Researcher: The target is a putative D-alanyl-D-alanine carboxypeptidase from a prokaryotic dsDNA virus. The site is a largely helical surface with adjoining loops, and the binder is a nanobody.

Target sequence: MPKRQAELEKLRDPFYSAIKWMIFLIEKEGLPLTVFETYRGADRQNYLKEKGLSNAGASQSPHNYGLAADFILDTDKCDVRKREWPEGSGVFYPDAWDYDSKEGKHAFIRLGEIAKSLGLVWGGDWKSLKDYPHVEMPEWRKNI

Starting nanobody: EVQLVESGGGLVQAGGSLRLSCVASGITVEDSILAWYRQPPGNERDWVATIYKDSTMYADSVKGRFTVSRDNAKNTLYLQMNSLEPEDTATYYCWDFQSQIWGQGTLVTVSS

In silico complex, binder last:
Amino acid sequence: MPKRQAELEKLRDPFYSAIKWMIFLIEKEGLPLTVFETYRGADRQNYLKEKGLSNAGASQSPHNYGLAADFILDTDKCDVRKREWPEGSGVFYPDAWDYDSKEGKHAFIRLGEIAKSLGLVWGGDWKSLKDYPHVEMPEWRKNI
Amino acid sequence: EVQLVESGGGLVQAGGSLRLSCVASGITVEDSILAWYRQPPGNERDWVATIYKDSTMYADSVKGRFTVSRDNAKNTLYLQMNSLEPEDTATYYCWDFQSQIWGQGTLVTVSS
């Protein structure tokens, strides 16, 4: 079973220190964000592609090289919509990906602004297949 | 064109002090997020410290011994290194986050 990793130590410099600085700024501003995933191994990358949760296969994602990180909402610190999981269960959880709520939208937009101030790429700026949690090193393929 | 030029490296005895400089052009140090990195012989570059405005952050290995600062009038970033240890031996680089530009580095050798 491919494990999700959120540890910063598998990120590569200078992206590692940029993400540490982002976390500092997020905390200083009081944004309700937390790190969800950093490094992603080949098995997990292929699993996510097979499940339709990623368009990239192994070695085709900056996560595979420690050059991307995903941030999600800390739902203990903000109001977000609830989402049923599993589908049909009658059990509802706060949606940590809720870009449509006022607080969620503000947090993800601020994430993007902070990332860009550090010279990073934010997935929310993409023309298609927008990925609001996602931050990555620019031109990461040239750095592997 | 952004350019970063480090200087001030040299040979120092353990327990000694050294001040490194990074002179910037093409950016304004006052408005930039800047960092010091170091590369020990045969190893990858390790983050040392970051400064932006009145905020600083340090790697655990240098906290209390190193101080990052800047002089906006000289457009220069500094690293004051005190209580130096042999494991501080490395080439020290400055880094501008937004432009993604490195300096050329300055060598610090700490002898026991």

How should I read the comparisons?

Modeller: Structures and binding outcomes alike are in silico predictions, not measurements. Each step edits the incumbent, the best design so far, and is compared with it. Numbering is sequential along each chain, with no antibody scheme.

Researcher: How does M57Y, in the binder's CDR2, fare?

Modeller: It ranks worse. A flexible thioether gives way to a bulkier aromatic ring, but neither the start nor this variant docks reliably, so there are no contacts to explain why. M57 stays.

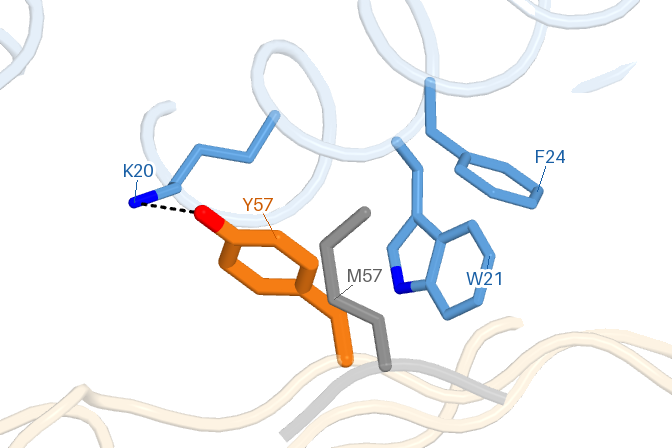
M57Y is shown with target K20, W21 and F24, with the old side chain gray, the new one orange and target residues blue. These views use one predicted model apiece and draw its polar contacts as dashes; the discussion ignores those that don't recur across predictions.

Researcher: What about Y52M, in the same loop?

Modeller: That underperforms in silico and is dropped. Trading the phenol for a flexible nonpolar chain leaves the binder's placement just as unresolved.

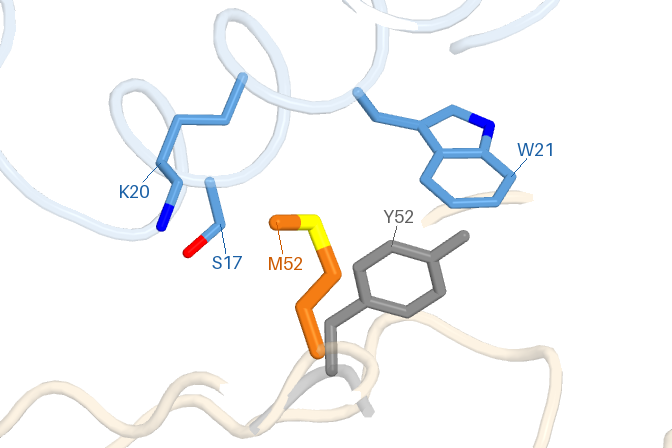
Y52M is shown with target S17, K20 and W21, with the old binder overlaid on the new pose.

Researcher: And F97L with Q98N, in CDR3?

Modeller: The pair comes out behind in the prediction. One edit removes an aromatic ring and the other shortens an amide side chain. With no dependable complex and both made together, neither can be singled out. The start remains the incumbent.

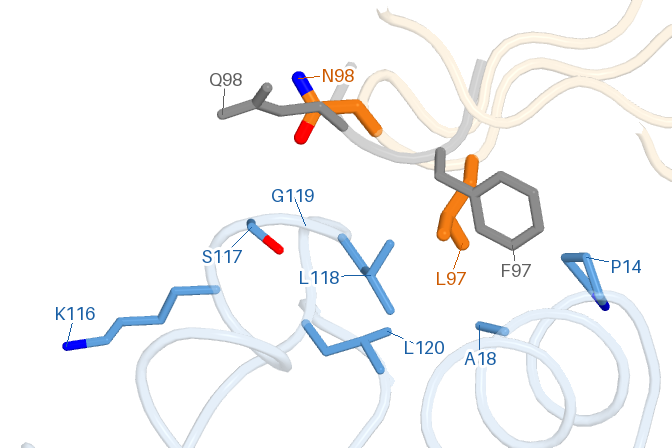
F97L and Q98N appear with target P14, A18 and K116 through L120.

Researcher: What does Q100T do, further along CDR3?

Modeller: It is predicted to be deleterious, so Q100 stays. Threonine is shorter and branches near the backbone, but the binding geometry is too uncertain to say whether that matters.

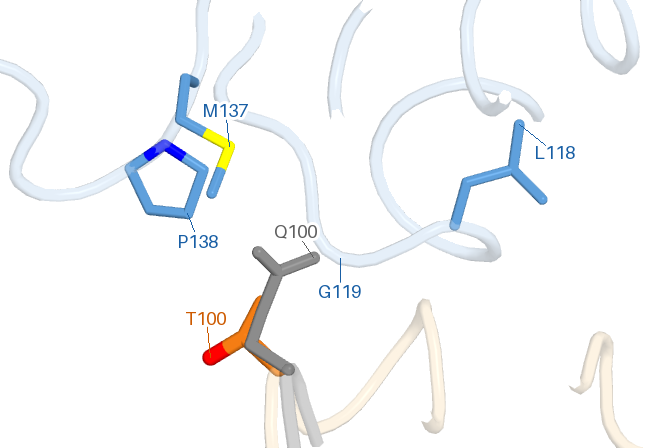
Q100T appears with target L118, G119, M137 and P138.

Researcher: And Q98E by itself?

Modeller: It ranks worse than the start and is set aside. Glutamate keeps roughly the shape of glutamine while adding a negative charge. Neither version settles on the target, so the cause is unclear.

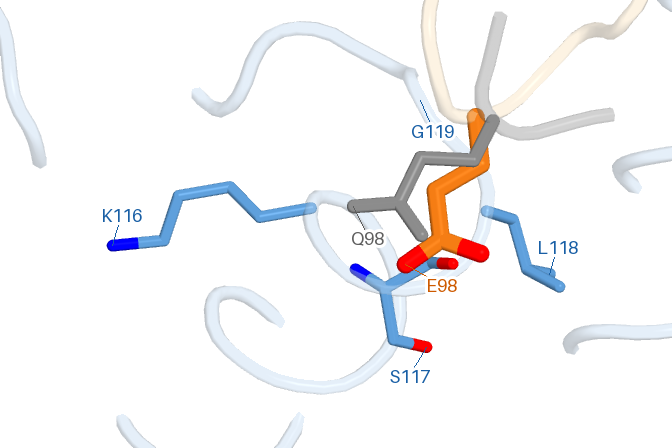
Q98E is drawn with target K116, S117, L118 and G119.

Researcher: What happens with Y52H, in CDR2?

Modeller: It comes out far ahead in the prediction and becomes the incumbent. The binder now takes up a well-defined position, with H52 against W21 on a target helix. Histidine offers a flat ring smaller than tyrosine's. Since neither tyrosine nor methionine yields such a complex, a reasonable inference is that a compact ring suits the space beside the target's indole.

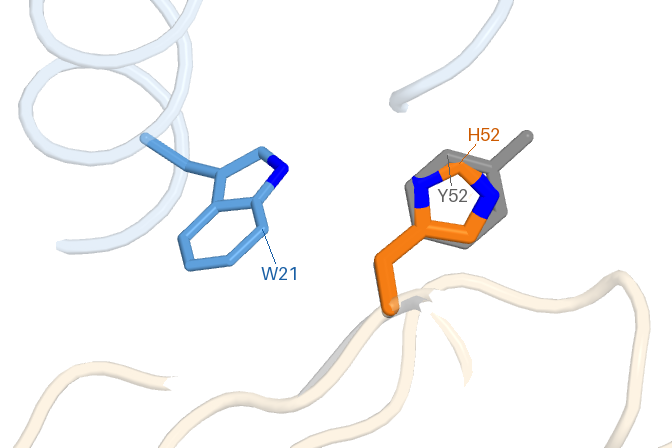
Y52H is shown with target W21.

Researcher: How about M57L in CDR2 together with F97Y in CDR3?

Modeller: The pair is predicted to be beneficial, and both edits carry forward. Binder M57 lies against target K20, W21 and F24, while L57 keeps only the aromatic partners. Y97 retains phenylalanine's packing with target S17, A18 and L118 and adds a hydrogen bond to S17. Elsewhere, binder I33 gains contact with target S117 as binder Q98 loses its packing there.

Leucine plausibly suits the aromatic patch, and tyrosine supplies a polar group without giving up the ring, but this step cannot divide the credit.

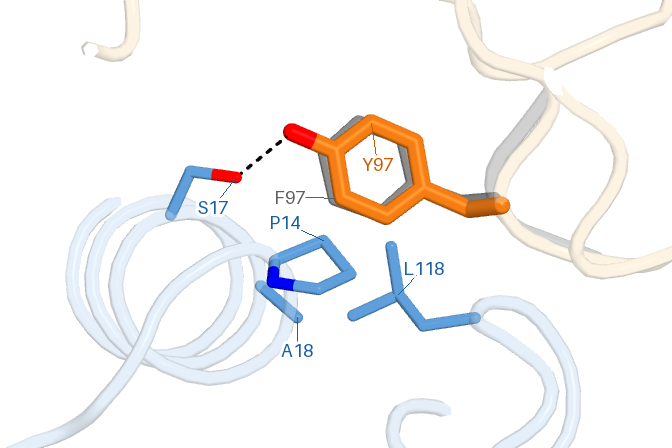
F97Y is shown with target P14, S17, A18 and L118.

Researcher: What comes of I33L, in CDR1, with Y97D?

Modeller: The variant ranks far worse and is discarded. In the incumbent, I33 nestles against target W21, S117 and L118, while Y97 spans S17, A18 and L118, so each links helices that are distant in sequence. After the edits, no reliable complex remains. Putting a small charged group on that partly nonpolar surface may be costly, though leucine's different branching could also contribute.

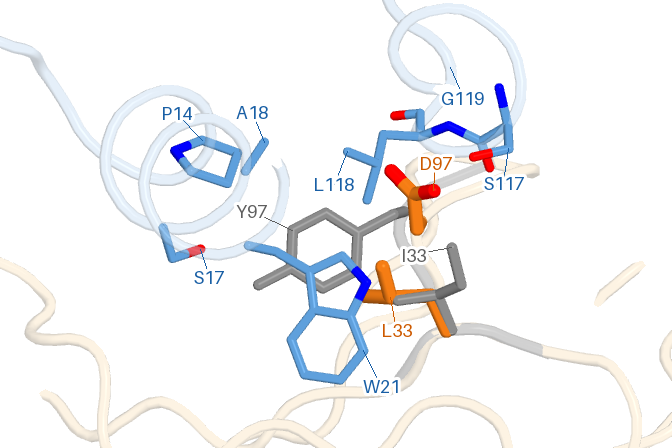
I33L and Y97D are overlaid on the earlier pose, with target residues including S17, A18, W21, S117 and L118.

Researcher: And S55D, in CDR2?

Modeller: It outperforms the incumbent in silico and takes its place. Binder S55 rests against target W21 and F24 and hydrogen-bonds to K28. Aspartate preserves that packing and makes a salt bridge with K28 instead. The likely gain is charge complementarity, from a side chain still short enough to fit beside the rings.

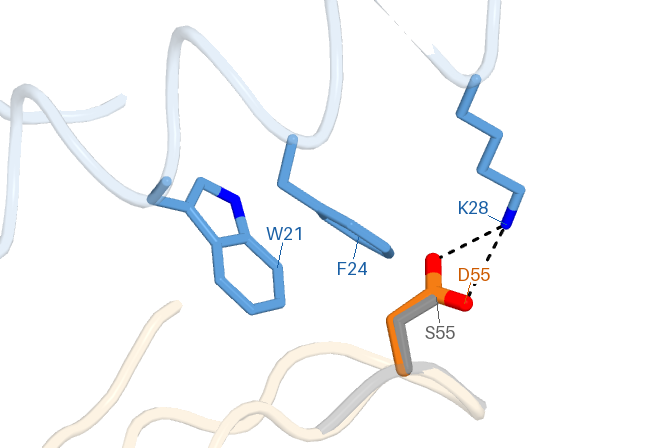
S55D appears with target W21, F24 and K28.

Researcher: How does Q98V compare, in CDR3?

Modeller: It is predicted to be neutral, and the incumbent keeps Q98. Glutamine only grazes target K116 through G119, and valine likewise skims S117 through G119. Binder L57 picks up target K20, while binder I33 loses S117. Position 98 seems peripheral, which would explain why exchanging an amide for a small hydrophobe matters so little.

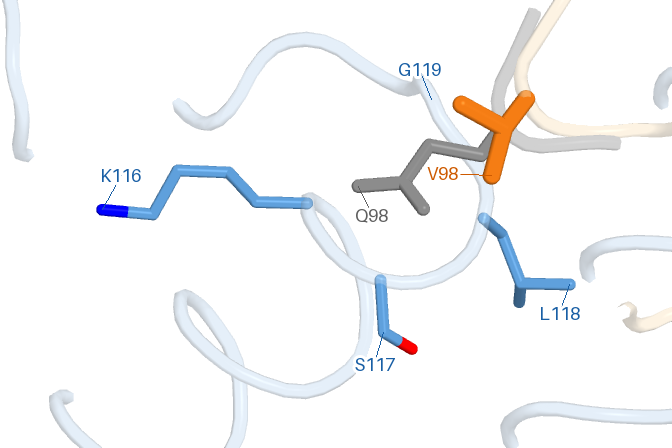
Q98V appears with target K116, S117, L118 and G119.

Researcher: What about Y97N and Q98W together?

Modeller: They are predicted to be severely damaging, and neither is kept. N97 hydrogen-bonds to the backbone of target L118, but gives up tyrosine's packing and its bond to S17. Where Q98 brushes the surface, W98 finds no lasting partner. Binder I33 also loses target W21, S117 and L118, although L57 gains K20.

Apparently the new hydrogen bond cannot replace so much packing, and a ring next door is no substitute. Either edit could contribute to the loss.

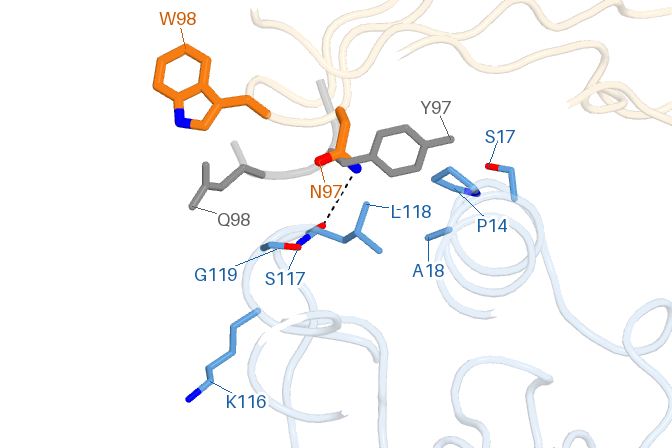
Y97N and Q98W are drawn with target P14, S17, A18 and K116 through G119.

Researcher: What does L57G do in CDR2?

Modeller: It comes out behind in the prediction, so leucine stays. L57 covers target W21 and F24, whereas glycine hardly reaches W21. Removing the side chain probably leaves that hydrophobic patch less buried, and may also loosen the binder's backbone.

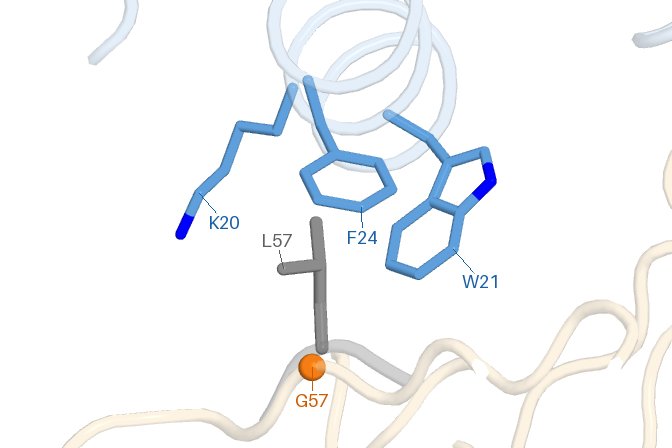
L57G is drawn with target K20, W21 and F24.

Researcher: And Y97W alone?

Modeller: It underperforms in silico by a wide margin, and Y97 is retained. Tryptophan still meets target A18 and L118 and reaches P14, but loses both the packing and the hydrogen bond with S17. Binder Y37, in the framework, gains a hydrogen bond to the backbone of target P14, and binder L57 gains K20, yet these do not compensate.

This step isolates position 97 and suggests that being aromatic is not enough. The larger indole may shift the fit, and it cannot place a polar group where tyrosine does.

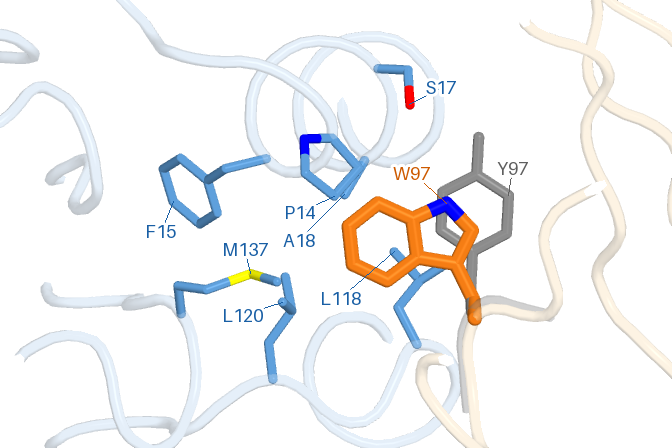
Y97W is shown with target residues including P14, S17, A18 and L118.

Researcher: How does I33K fare alongside Y97L?

Modeller: That combination ranks far worse, leaving the incumbent in place. The modelled binder no longer has a definite position. Lysine brings a charge where isoleucine meets target W21 and L118, and leucine has no hydroxyl to offer target S17. Either could explain the result.

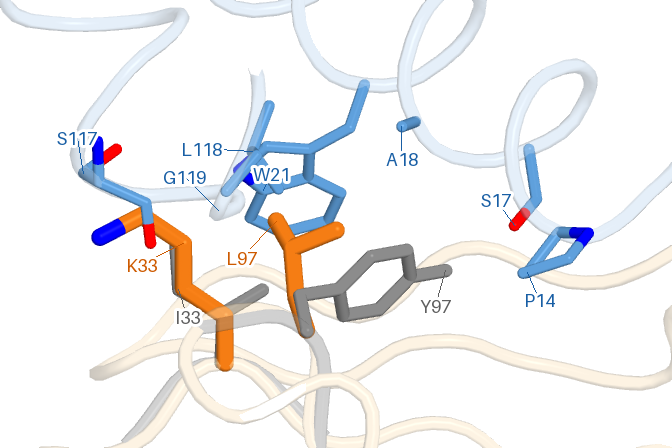
I33K and Y97L are overlaid on the earlier pose, with target residues including S17, A18, W21, S117 and L118.

Researcher: What about H52Y with D55I, both in CDR2?

Modeller: They are predicted to be strongly deleterious and are not adopted. The incumbent's H52 and D55 both lie against target W21, with D55 also reaching F24 and K28, while the variant cannot be placed with confidence. Restoring tyrosine reverses an earlier large gain, making it a plausible cause, but isoleucine also removes the charge that pairs with K28.

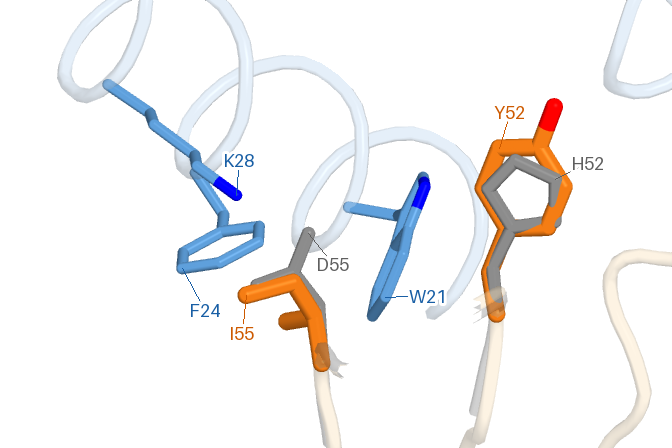
H52Y and D55I are overlaid on the earlier pose, with target W21, F24 and K28.

Researcher: And I33Y with Y97G?

Modeller: The variant falls far behind in the prediction and is dropped, with no trustworthy docking left. Tyrosine may crowd the space that I33 fills beside target W21, S117 and L118, while glycine removes the side chain that covers S17, A18 and L118. Their effects cannot be separated.

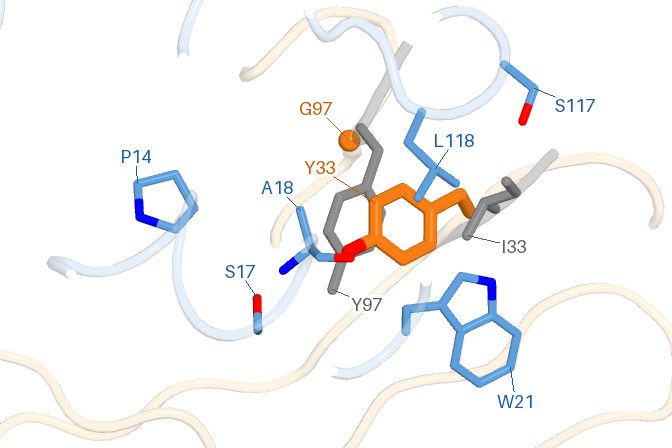
I33Y and Y97G appear with target P14, S17, A18, W21, S117 and L118.

Researcher: Which design is best overall?

Modeller: The one carrying Y52H, S55D, M57L and F97Y. It ranks far better than the start, and its interface is predicted with confidence.

Final nanobody: EVQLVESGGGLVQAGGSLRLSCVASGITVEDSILAWYRQPPGNERDWVATIHKDDTLYADSVKGRFTVSRDNAKNTLYLQMNSLEPEDTATYYCWDYQSQIWGQGTLVTVSS

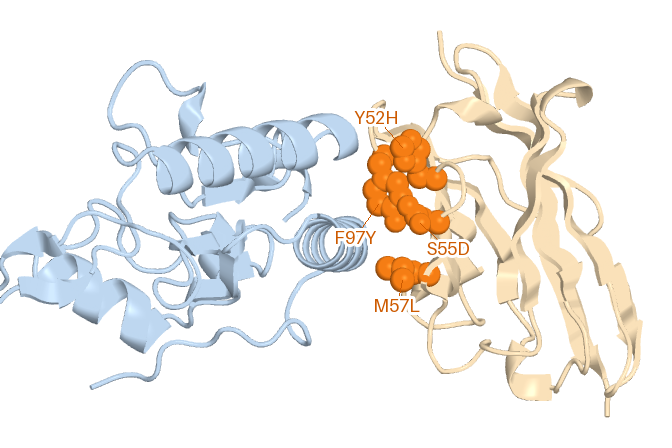
The whole final complex is shown with the target pale blue, the binder pale orange and side chains that differ from the start as orange spheres.

Researcher: So what does this target want from a binder?

Modeller: The predictions favor close cover of target W21 and F24 by CDR2. That means a compact ring, histidine, at binder position 52, an aliphatic side chain such as leucine at 57, and aspartate at 55 to pair with target K28. In CDR3 they favor tyrosine at 97, which lies against target A18 and L118 while hydrogen-bonding to S17. Binder I33 bridges target W21, S117 and L118, though its replacements all come with edits at 97, so its own requirements remain uncertain.

Unchanged residues complete the modelled interface. In the binder's framework, Y37 hydrogen-bonds to target D13 and S17, and W47 meets S17 and K20. Binder W95 and W102 lie against target P14, binder T50 against W21, and binder Q100 against P138. Position 98 contributes little contact and tolerates valine.

The predictions argue against tyrosine or methionine at 52, glycine at 57 and tryptophan at 97. Tyrosine at 57, glutamate at 98 and threonine at 100 are also disfavored, though tested only in the starting design. Every pair of edits that removes the ring at 97 ranks worse, so the favored course is to preserve the packing and add polar partners that fit alongside it.